Mutating a nanobody against a DUF86 domain-containing protein

Target, a DUF86 domain-containing protein from Desulfovibrionaceae: MNKTDLGIFKLLDDMRISSERILATLEGQTRESFLDSEASWAAQDIIARRLSIIGEAAASLSRKYPDFCEKHPEIPFRVIIGMRNILVHDYGAIDWMLVWNTIQQDIPPLFAHVCSLMQLLDAD

Starting nanobody: QVQLVESGGGLVQPGGSLRLSCAASGFLSSLPLLSWVRQAPGEGFEWVSSIVRNVGAYDGDSAKGRFTTSRDDAKNTLYLQMSNLQPEDTGVYYCATHGSYGDNYDKGSWGQGTQVTVSS

Here is the predicted structure of the unmutated complex.
């Protein structure tokens, strides 16, 4: 794997790890149980951290390797970079309903696409 | 270690259909991601589709609307139902798993592949 591919691979791996942790943390959760902060504050903390890591990795990938991002529209980089923004409101409050909806819609396909791209890069 | 064996490839006319199978030695239902990948002659690998554990199937752009990915847990088998096949779909089709959990990447397992040829 050349130096450029290795740099891309490492950023994709950051996204893979955090996506997998989100899916594992939420396995068996419902919207209602996740939104119950008294019962689910630890899951909420994990999710917030992991979404932030995904957004930062995607931002780095777009900044450092824009040609790669253009060749792979199956990963919606603009949406993923924006995931950090759902974690920040005035006063730092998090909209957990919005977080839940974003996760259900966007994290499973992100995990699949990222894993597939990593596997293809490592297939050499 | 999961061993994977693809089958069901062959020669088909344009517009035809095939069902590929991927038999596994381990429990497919316990793996976080199962994928189909293909390689056309003289080209790189292309992701076709994946099943995410406890979520569902996701298709690549080339597969949308034409291919259906499924799993039969009783037979421990992953399937790719392909329809409306075109010459551009010609290639070797591999099933693949991702066995990596947590921080360490594991490239997973690939089968040997099954040839699909779409020609008149």
């Amino acid at each position: 794997m050349n130096k450029t591919d290795l740099g891309i691979f490492k950023l994709l791996d950051d996204m893979r790890i955090s996506s997998e942790r989100i899916l594992a943390t939420l396995e068996g959760q419902t919207r209602e149980s996740f939104l119950d902060s008294e019962a689910s504050w630890a899951a909420q903390d994990i999710i917030a951290r992991r979404l932030s890591i995904i957004g930062e990795a995607a931002a780095s990938l777009s900044r450092k390797y824009p040609d790669f991002c253009e060749k792979h529209p199956e990963i919606p980089f603009r949406v993923i970079i924006g995931m950090r923004n759902i974690l920040v409101h005035d006063y730092g409050a998090i909209d957990w309903m919005l977080v839940w909806n974003t996760i259900q819609q966007d994290i499973p396909p992100l995990f699949a696409h990222v894993c597939s791209l990593m596997q293809l890069l490592d297939a050499d | 270690q999961v061993q994977l064996v693809e089958s069901g490839g062959g020669l088909v006319q344009p517009g035809g259909s095939l069902r590929l199978s991927c038999a596994a030695s381990g429990f497919l239902s316990s793996l976080p991601l199962l994928s189909w990948v293909r390689q056309a002659p003289g080209e790189g690998f292309e992701w076709v589709s994946s099943i995410v554990r406890n979520v569902g199937a996701y298709d690549g752009d080339s597969a949308k609307g034409r291919f259906t990915t499924s799993r039969d847990d009783a037979k421990n088998t992953l399937y790719l139902q392909m329809s409306n096949l075109q010459p551009e779909d010609t290639g070797v089709y591999y099933c693949a798993t991702h066995g990596s959990y947590g921080d360490n990447y594991d490239k997973g397992s690939w089968g040997q592949g099954t040839q699909v040829t779409v020609s008149s």

The site was largely helical. The nanobody's CDR1, CDR2 and framework met a mostly nonpolar stretch of the target from Pro108 to Ala123, while CDR2 also reached Glu27 and CDR3 extended toward Phe9, Arg16, Glu20 and Arg21. Residues are numbered sequentially along each chain, not by an antibody scheme.

All structures and binding changes here were computed, and none was measured in the laboratory. Each step mutated the best design so far, called the template. Mutations are always in the nanobody.

1. Ser35Asn + Gly102Asp made the modelled interaction much weaker, and no reliable complex emerged. Ser35 in CDR1 had only grazed the target's Ser116, while Gly102 in CDR3 had formed a backbone hydrogen bond to its Arg16. Crowding at 35 or lost flexibility at 102 could have been responsible, but the two were not separated.

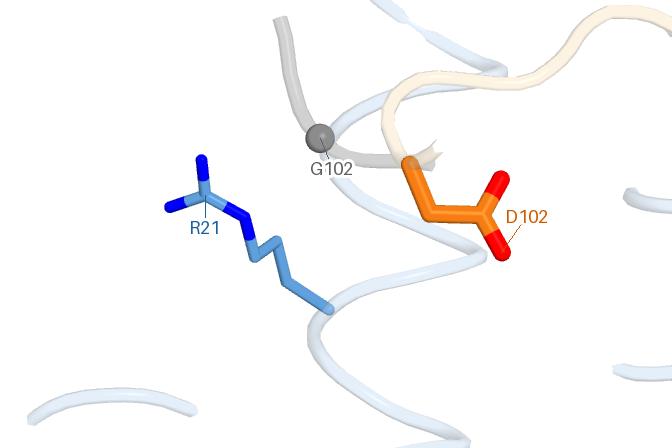
Gly102Asp near target Arg21, with the variant laid onto the template's pose; close-ups show the old side chain in gray, the new in orange and target residues in blue. The close-ups each come from a single predicted structure, whose polar contacts are dashed; the text goes by what most predictions agree on, which may be fewer bonds.

2. Asn54Asp was predicted to bind worse. The CDR2 asparagine had hydrogen-bonded to the target's Glu27. Aspartate has nearly the same shape, but it replaced a hydrogen-bond donor with a negative charge beside that glutamate, so repulsion was the likely cause.

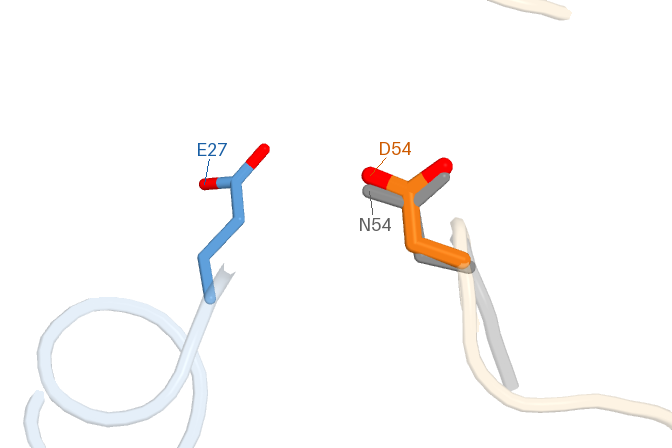
Asn54Asp with target Glu27.

3. With Ser50Ile + Ser100Tyr, the modelled interaction got weaker. Ile50 in CDR2 rested against the target's Ala112, but Tyr100 in CDR3, like the serine before it, hardly reached Arg16 and Glu20. Nanobody Trp110 gained a hydrogen bond to target Gln119, while Pro32, Trp47 and His98 lost interactions with Phe111, Ser116 and Gln119, respectively. The added bulk may have shifted the fit.

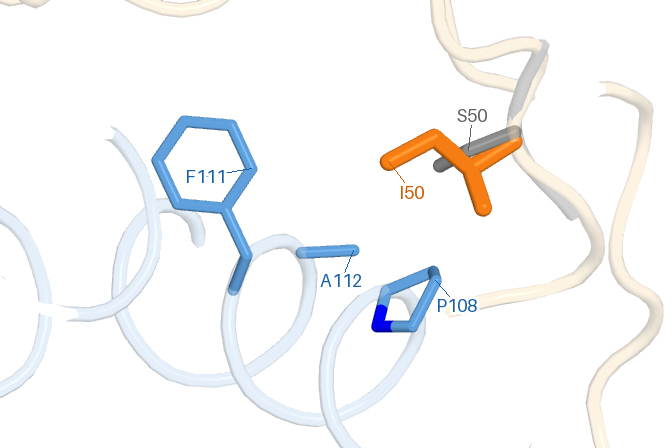
Ser50Ile with target Pro108, Phe111 and Ala112, the old binder laid onto the new pose.

4. Ser35Tyr alone was predicted to bind far worse, leaving the nanobody without a dependable placement. The serine's slight contact with target Ser116 might have suggested room to grow, but the space was probably too tight for an aromatic ring.

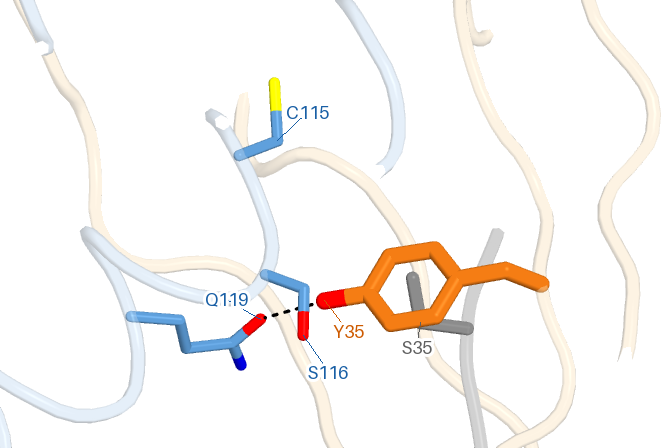
Ser35Tyr with target Cys115, Ser116 and Gln119.

5. Tyr58Leu left predicted binding about the same. Leucine at this CDR2 position covered the target's Pro108 and Pro109 as tyrosine had, suggesting that either nonpolar surface would serve. Elsewhere, Asn54 and His98 gained contacts, while Trp47 lost its hold on target Ser116 and Arg53 its salt bridge to Glu27. The starting sequence remained the template.

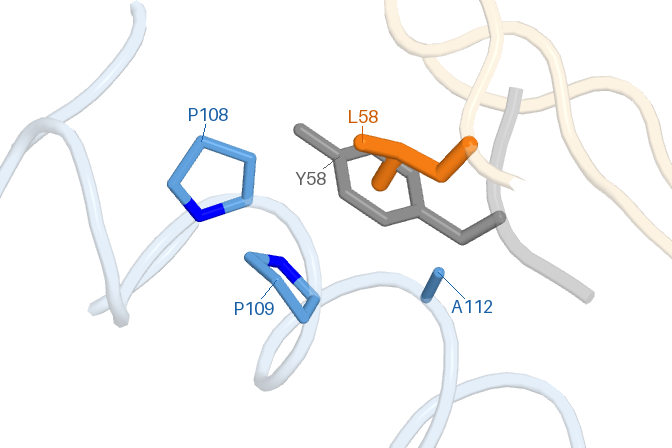
Tyr58Leu with target Pro108, Pro109 and Ala112.

6. Pro32Leu + Tyr105Glu strengthened the modelled interaction and became the template. Pro32 in CDR1 had lain against the target's Phe111, and the longer leucine also reached Leu23 and Glu20, plausibly burying more nonpolar surface. In CDR3, Glu105 gave up the tyrosine's contacts with Phe9 and Met118 and found no stable partner. Other contacts shifted too, including a new hydrogen bond from nanobody Tyr101 to target Arg21, so neither mutation could take sole credit.

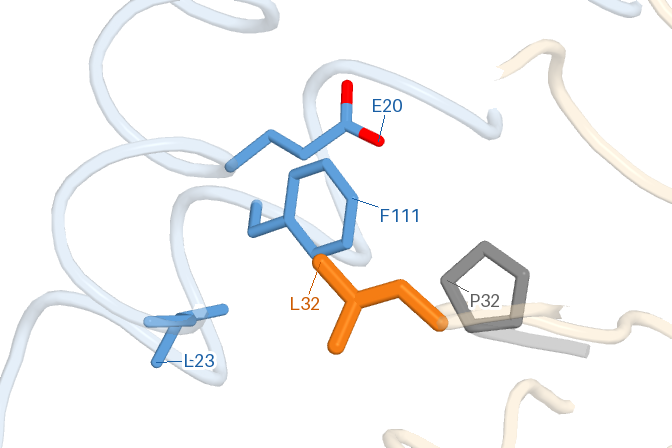
Pro32Leu with target Glu20, Leu23 and Phe111.

7. Leu32Glu sharply weakened the modelled interaction, and the binding orientation became uncertain. The leucine had sat among the target's Leu23, Phe111 and Glu20. A carboxylate there would be partly buried and close to another negative charge, both likely penalties.

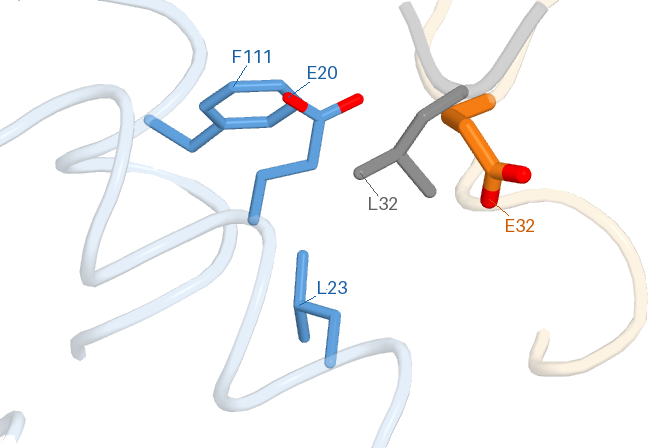
Leu32Glu with target Glu20, Leu23 and Phe111.

8. Gly99Pro + Ser100Tyr was predicted to bind much worse and yielded no trustworthy complex. Gly99 had just brushed the target's Arg16 and Glu20, and Ser100 only Glu20. Proline restricts the backbone and may have distorted CDR3, although the tyrosine could also have contributed.

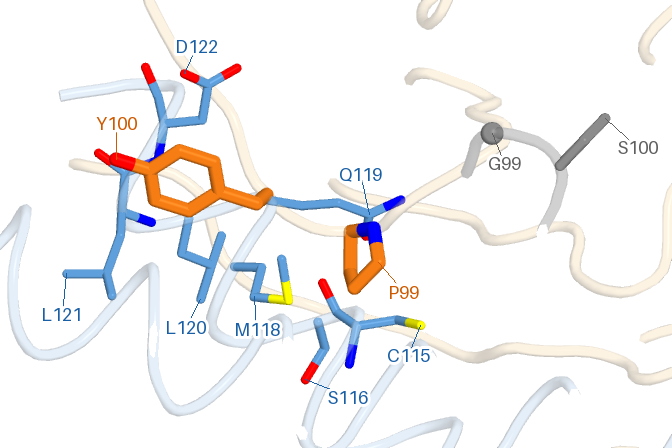
Gly99Pro + Ser100Tyr laid onto the template's pose, with target Cys115, Ser116 and Met118 through Asp122.

9. After Thr97Leu, the modelled interaction was far weaker, with no well-defined arrangement of the two proteins. Thr97 had made only marginal contact with the target's Gln119, so its contacts did not explain the loss. It may instead have supported the base of CDR3.

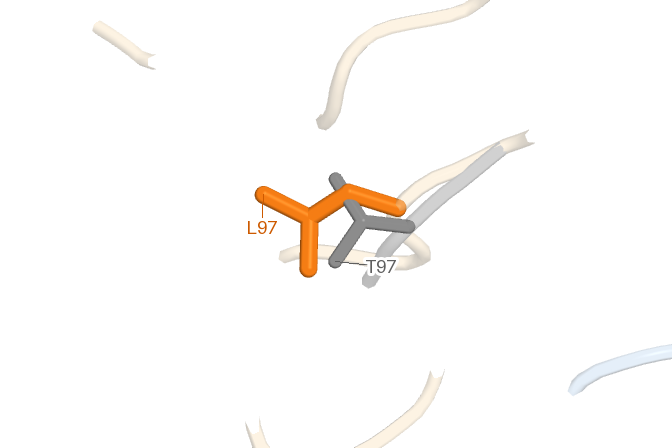
Thr97Leu laid onto the template's pose, with no target residue close enough to draw.

10. Val52Ile was predicted to bind far better and was carried forward. Valine in CDR2 had scarcely reached the target's Leu23, Pro108 and Phe111, whereas isoleucine nestled against all three. One added methylene group apparently filled a hydrophobic gap while preserving the branched shape. The gain came even though nanobody Tyr101 lost its contacts with target Glu20.

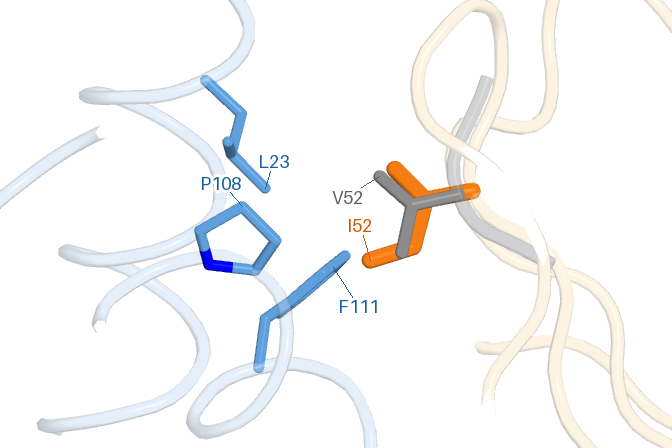
Val52Ile with target Leu23, Pro108 and Phe111.

11. Leu33Arg + Val55Ile greatly weakened the modelled interaction, and no convincing binding mode remained. Leu33 in CDR1 had fitted against the target's Phe111, Ala112 and Cys115, and Val55 in CDR2 against Pro108. A long, charged arginine in that nonpolar patch was the likelier cause, though it was not tested alone.

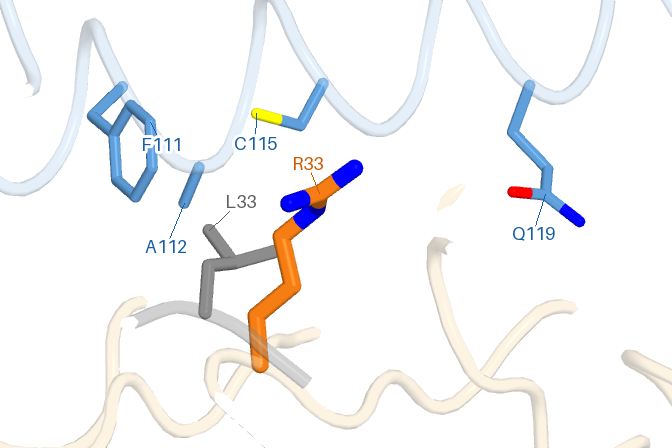
Leu33Arg with target Phe111, Ala112, Cys115 and Gln119.

12. Glu105Tyr, a return to the original residue, was predicted to bind worse. The tyrosine recovered its contacts with the target's Phe9 and Met118, nanobody Thr97 gained a backbone hydrogen bond to Gln119, and Asp103 formed a salt bridge with Arg21. His98, however, lost contact with target Arg16. These changes did not clearly account for the decline, and the template kept Glu105.

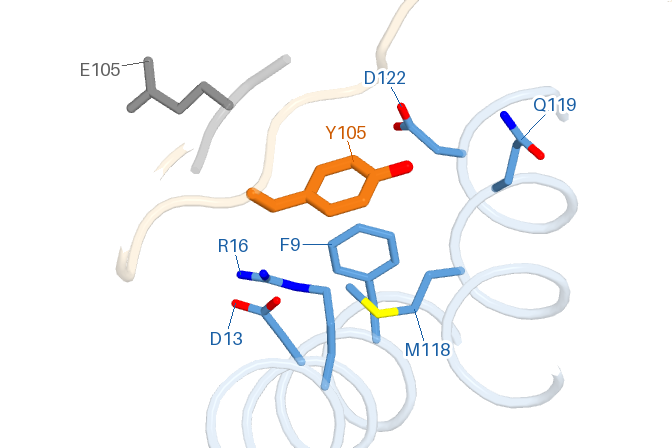
Glu105Tyr with target Phe9, Asp13, Arg16, Met118, Gln119 and Asp122, the old binder laid onto the new pose.

13. With Ser35His + Ile52Trp, predicted binding fell steeply and the nanobody could not be placed reliably. In this template Ser35 had hydrogen-bonded to the target's Gln119, and Ile52 had occupied the space by Leu23, Pro108 and Phe111. Either ring might have overfilled its site. Every replacement tried at 35 was larger than serine, and each appeared in a much poorer variant.

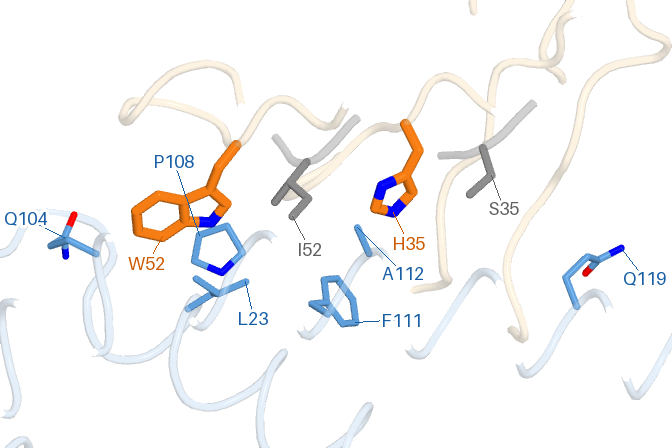
Ser35His + Ile52Trp with target Leu23, Gln104, Pro108, Phe111, Ala112 and Gln119.

14. Val55Tyr made little difference to the modelled interaction and was not retained. The tyrosine kept the contact with target Pro108 and added Leu23, while nanobody His98 exchanged Arg16 and Gln119 for Phe111. Position 55 seemed to have room for a ring without benefiting from it.

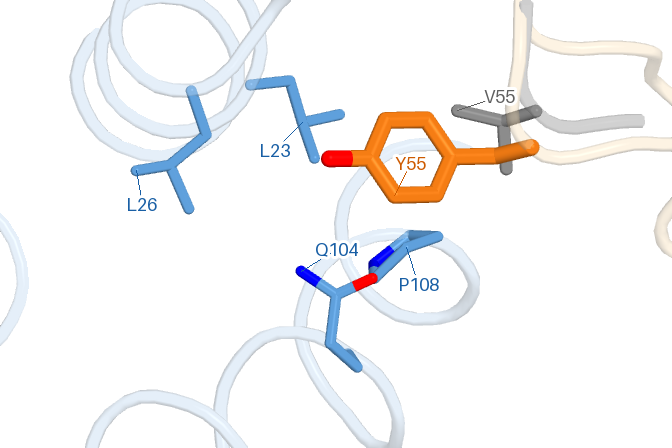
Val55Tyr with target Leu23, Leu26, Gln104 and Pro108.

15. Ser50Gln + Asn54Gly was predicted to bind far worse, with no credible docked structure. Ser50 had lightly touched the target's Ala112, and glutamine may have been too long for the gap. Glycine removed the side chain that had hydrogen-bonded to Glu27. Either CDR2 mutation could have done the damage.

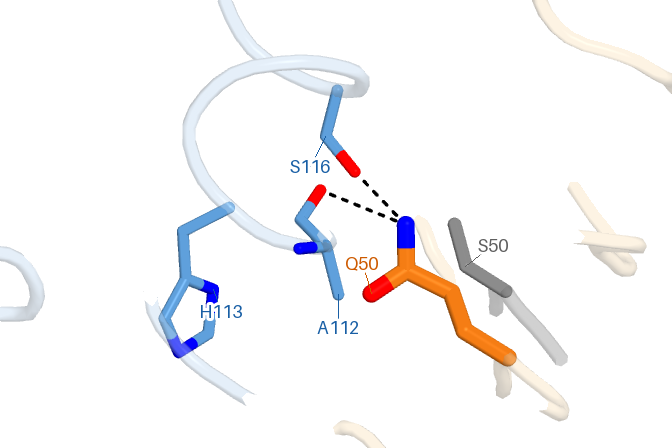
Ser50Gln with target Ala112, His113 and Ser116.

16. His98Glu + Glu105Tyr made the modelled interaction stronger and became the template. His98 in CDR3 had touched the target's Arg16, Cys115, Met118 and Gln119 and hydrogen-bonded to the Cys115 backbone. Glu98 still lay against Cys115 and formed a salt bridge with Arg16, which apparently outweighed its proximity to Glu20. Tyr105 now leaned on and hydrogen-bonded to target Asp122, while Thr97 and Tyr101 gained backbone hydrogen bonds to Gln119 and Asp13, respectively. Because Glu105Tyr alone had been unfavorable on the same template, the gain probably depended on Glu98, by itself or together with the tyrosine.

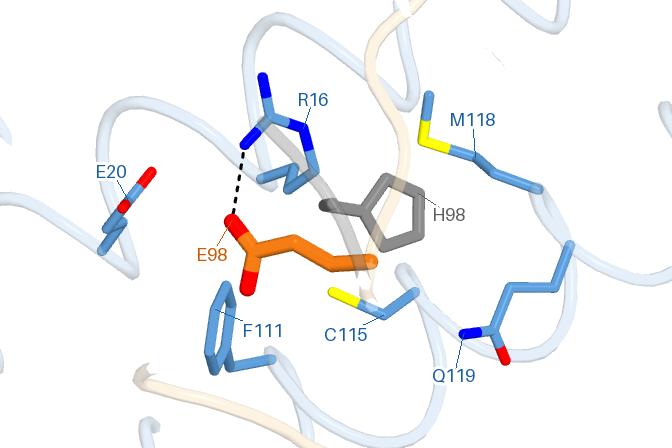
His98Glu with target Arg16, Glu20, Phe111, Cys115, Met118 and Gln119.

The best design overall came from step 16. It differed from the start by Pro32Leu + Val52Ile + His98Glu, with position 105 back at tyrosine. Its interface was modelled with confidence, and it was predicted to bind far better than the starting nanobody.

Final nanobody: QVQLVESGGGLVQPGGSLRLSCAASGFLSSLLLLSWVRQAPGEGFEWVSSIIRNVGAYDGDSAKGRFTTSRDDAKNTLYLQMSNLQPEDTGVYYCATEGSYGDNYDKGSWGQGTQVTVSS

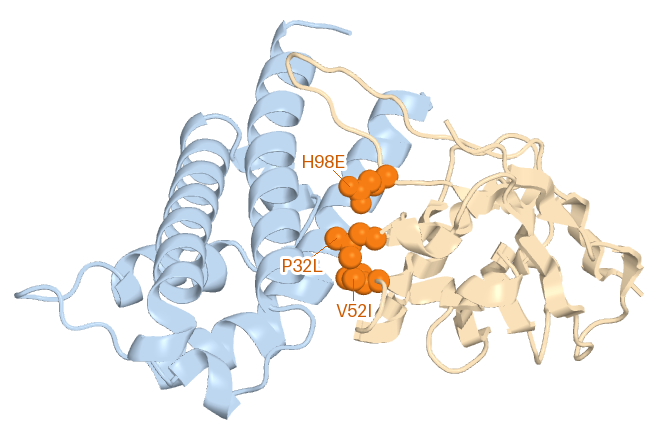
The final complex, with the target in pale blue, the nanobody in pale orange and side chains that differ from the start as orange spheres.

For this target, the predictions favored a closely fitted aliphatic core. Nanobody Leu32, Leu33 and Ile52 together covered the patch formed by target Leu23, Pro108, Phe111, Ala112 and Cys115, and isoleucine at 52 gave the clearest single gain. Beside them, position 55 accepted valine or tyrosine and position 58 tyrosine or leucine. Framework Val37, Phe45, Trp47 and Trp110 continued the interface along the target helix from His113 to Ala123.

Around that core, the predictions favored complementary polar groups: Arg53 and the hydrogen-bond donor Asn54 facing target Glu27, a small serine at 35 facing Gln119, and Glu98, in the company of Tyr105, facing Arg16. They argued against a negative charge at 32 or 54, an aromatic ring at 35 and leucine at 97. With less certainty, because these mutations were only tried in pairs, they also discouraged arginine at 33, tryptophan at 52, larger side chains at 50 and 100, and replacing the CDR3 glycines at 99 and 102.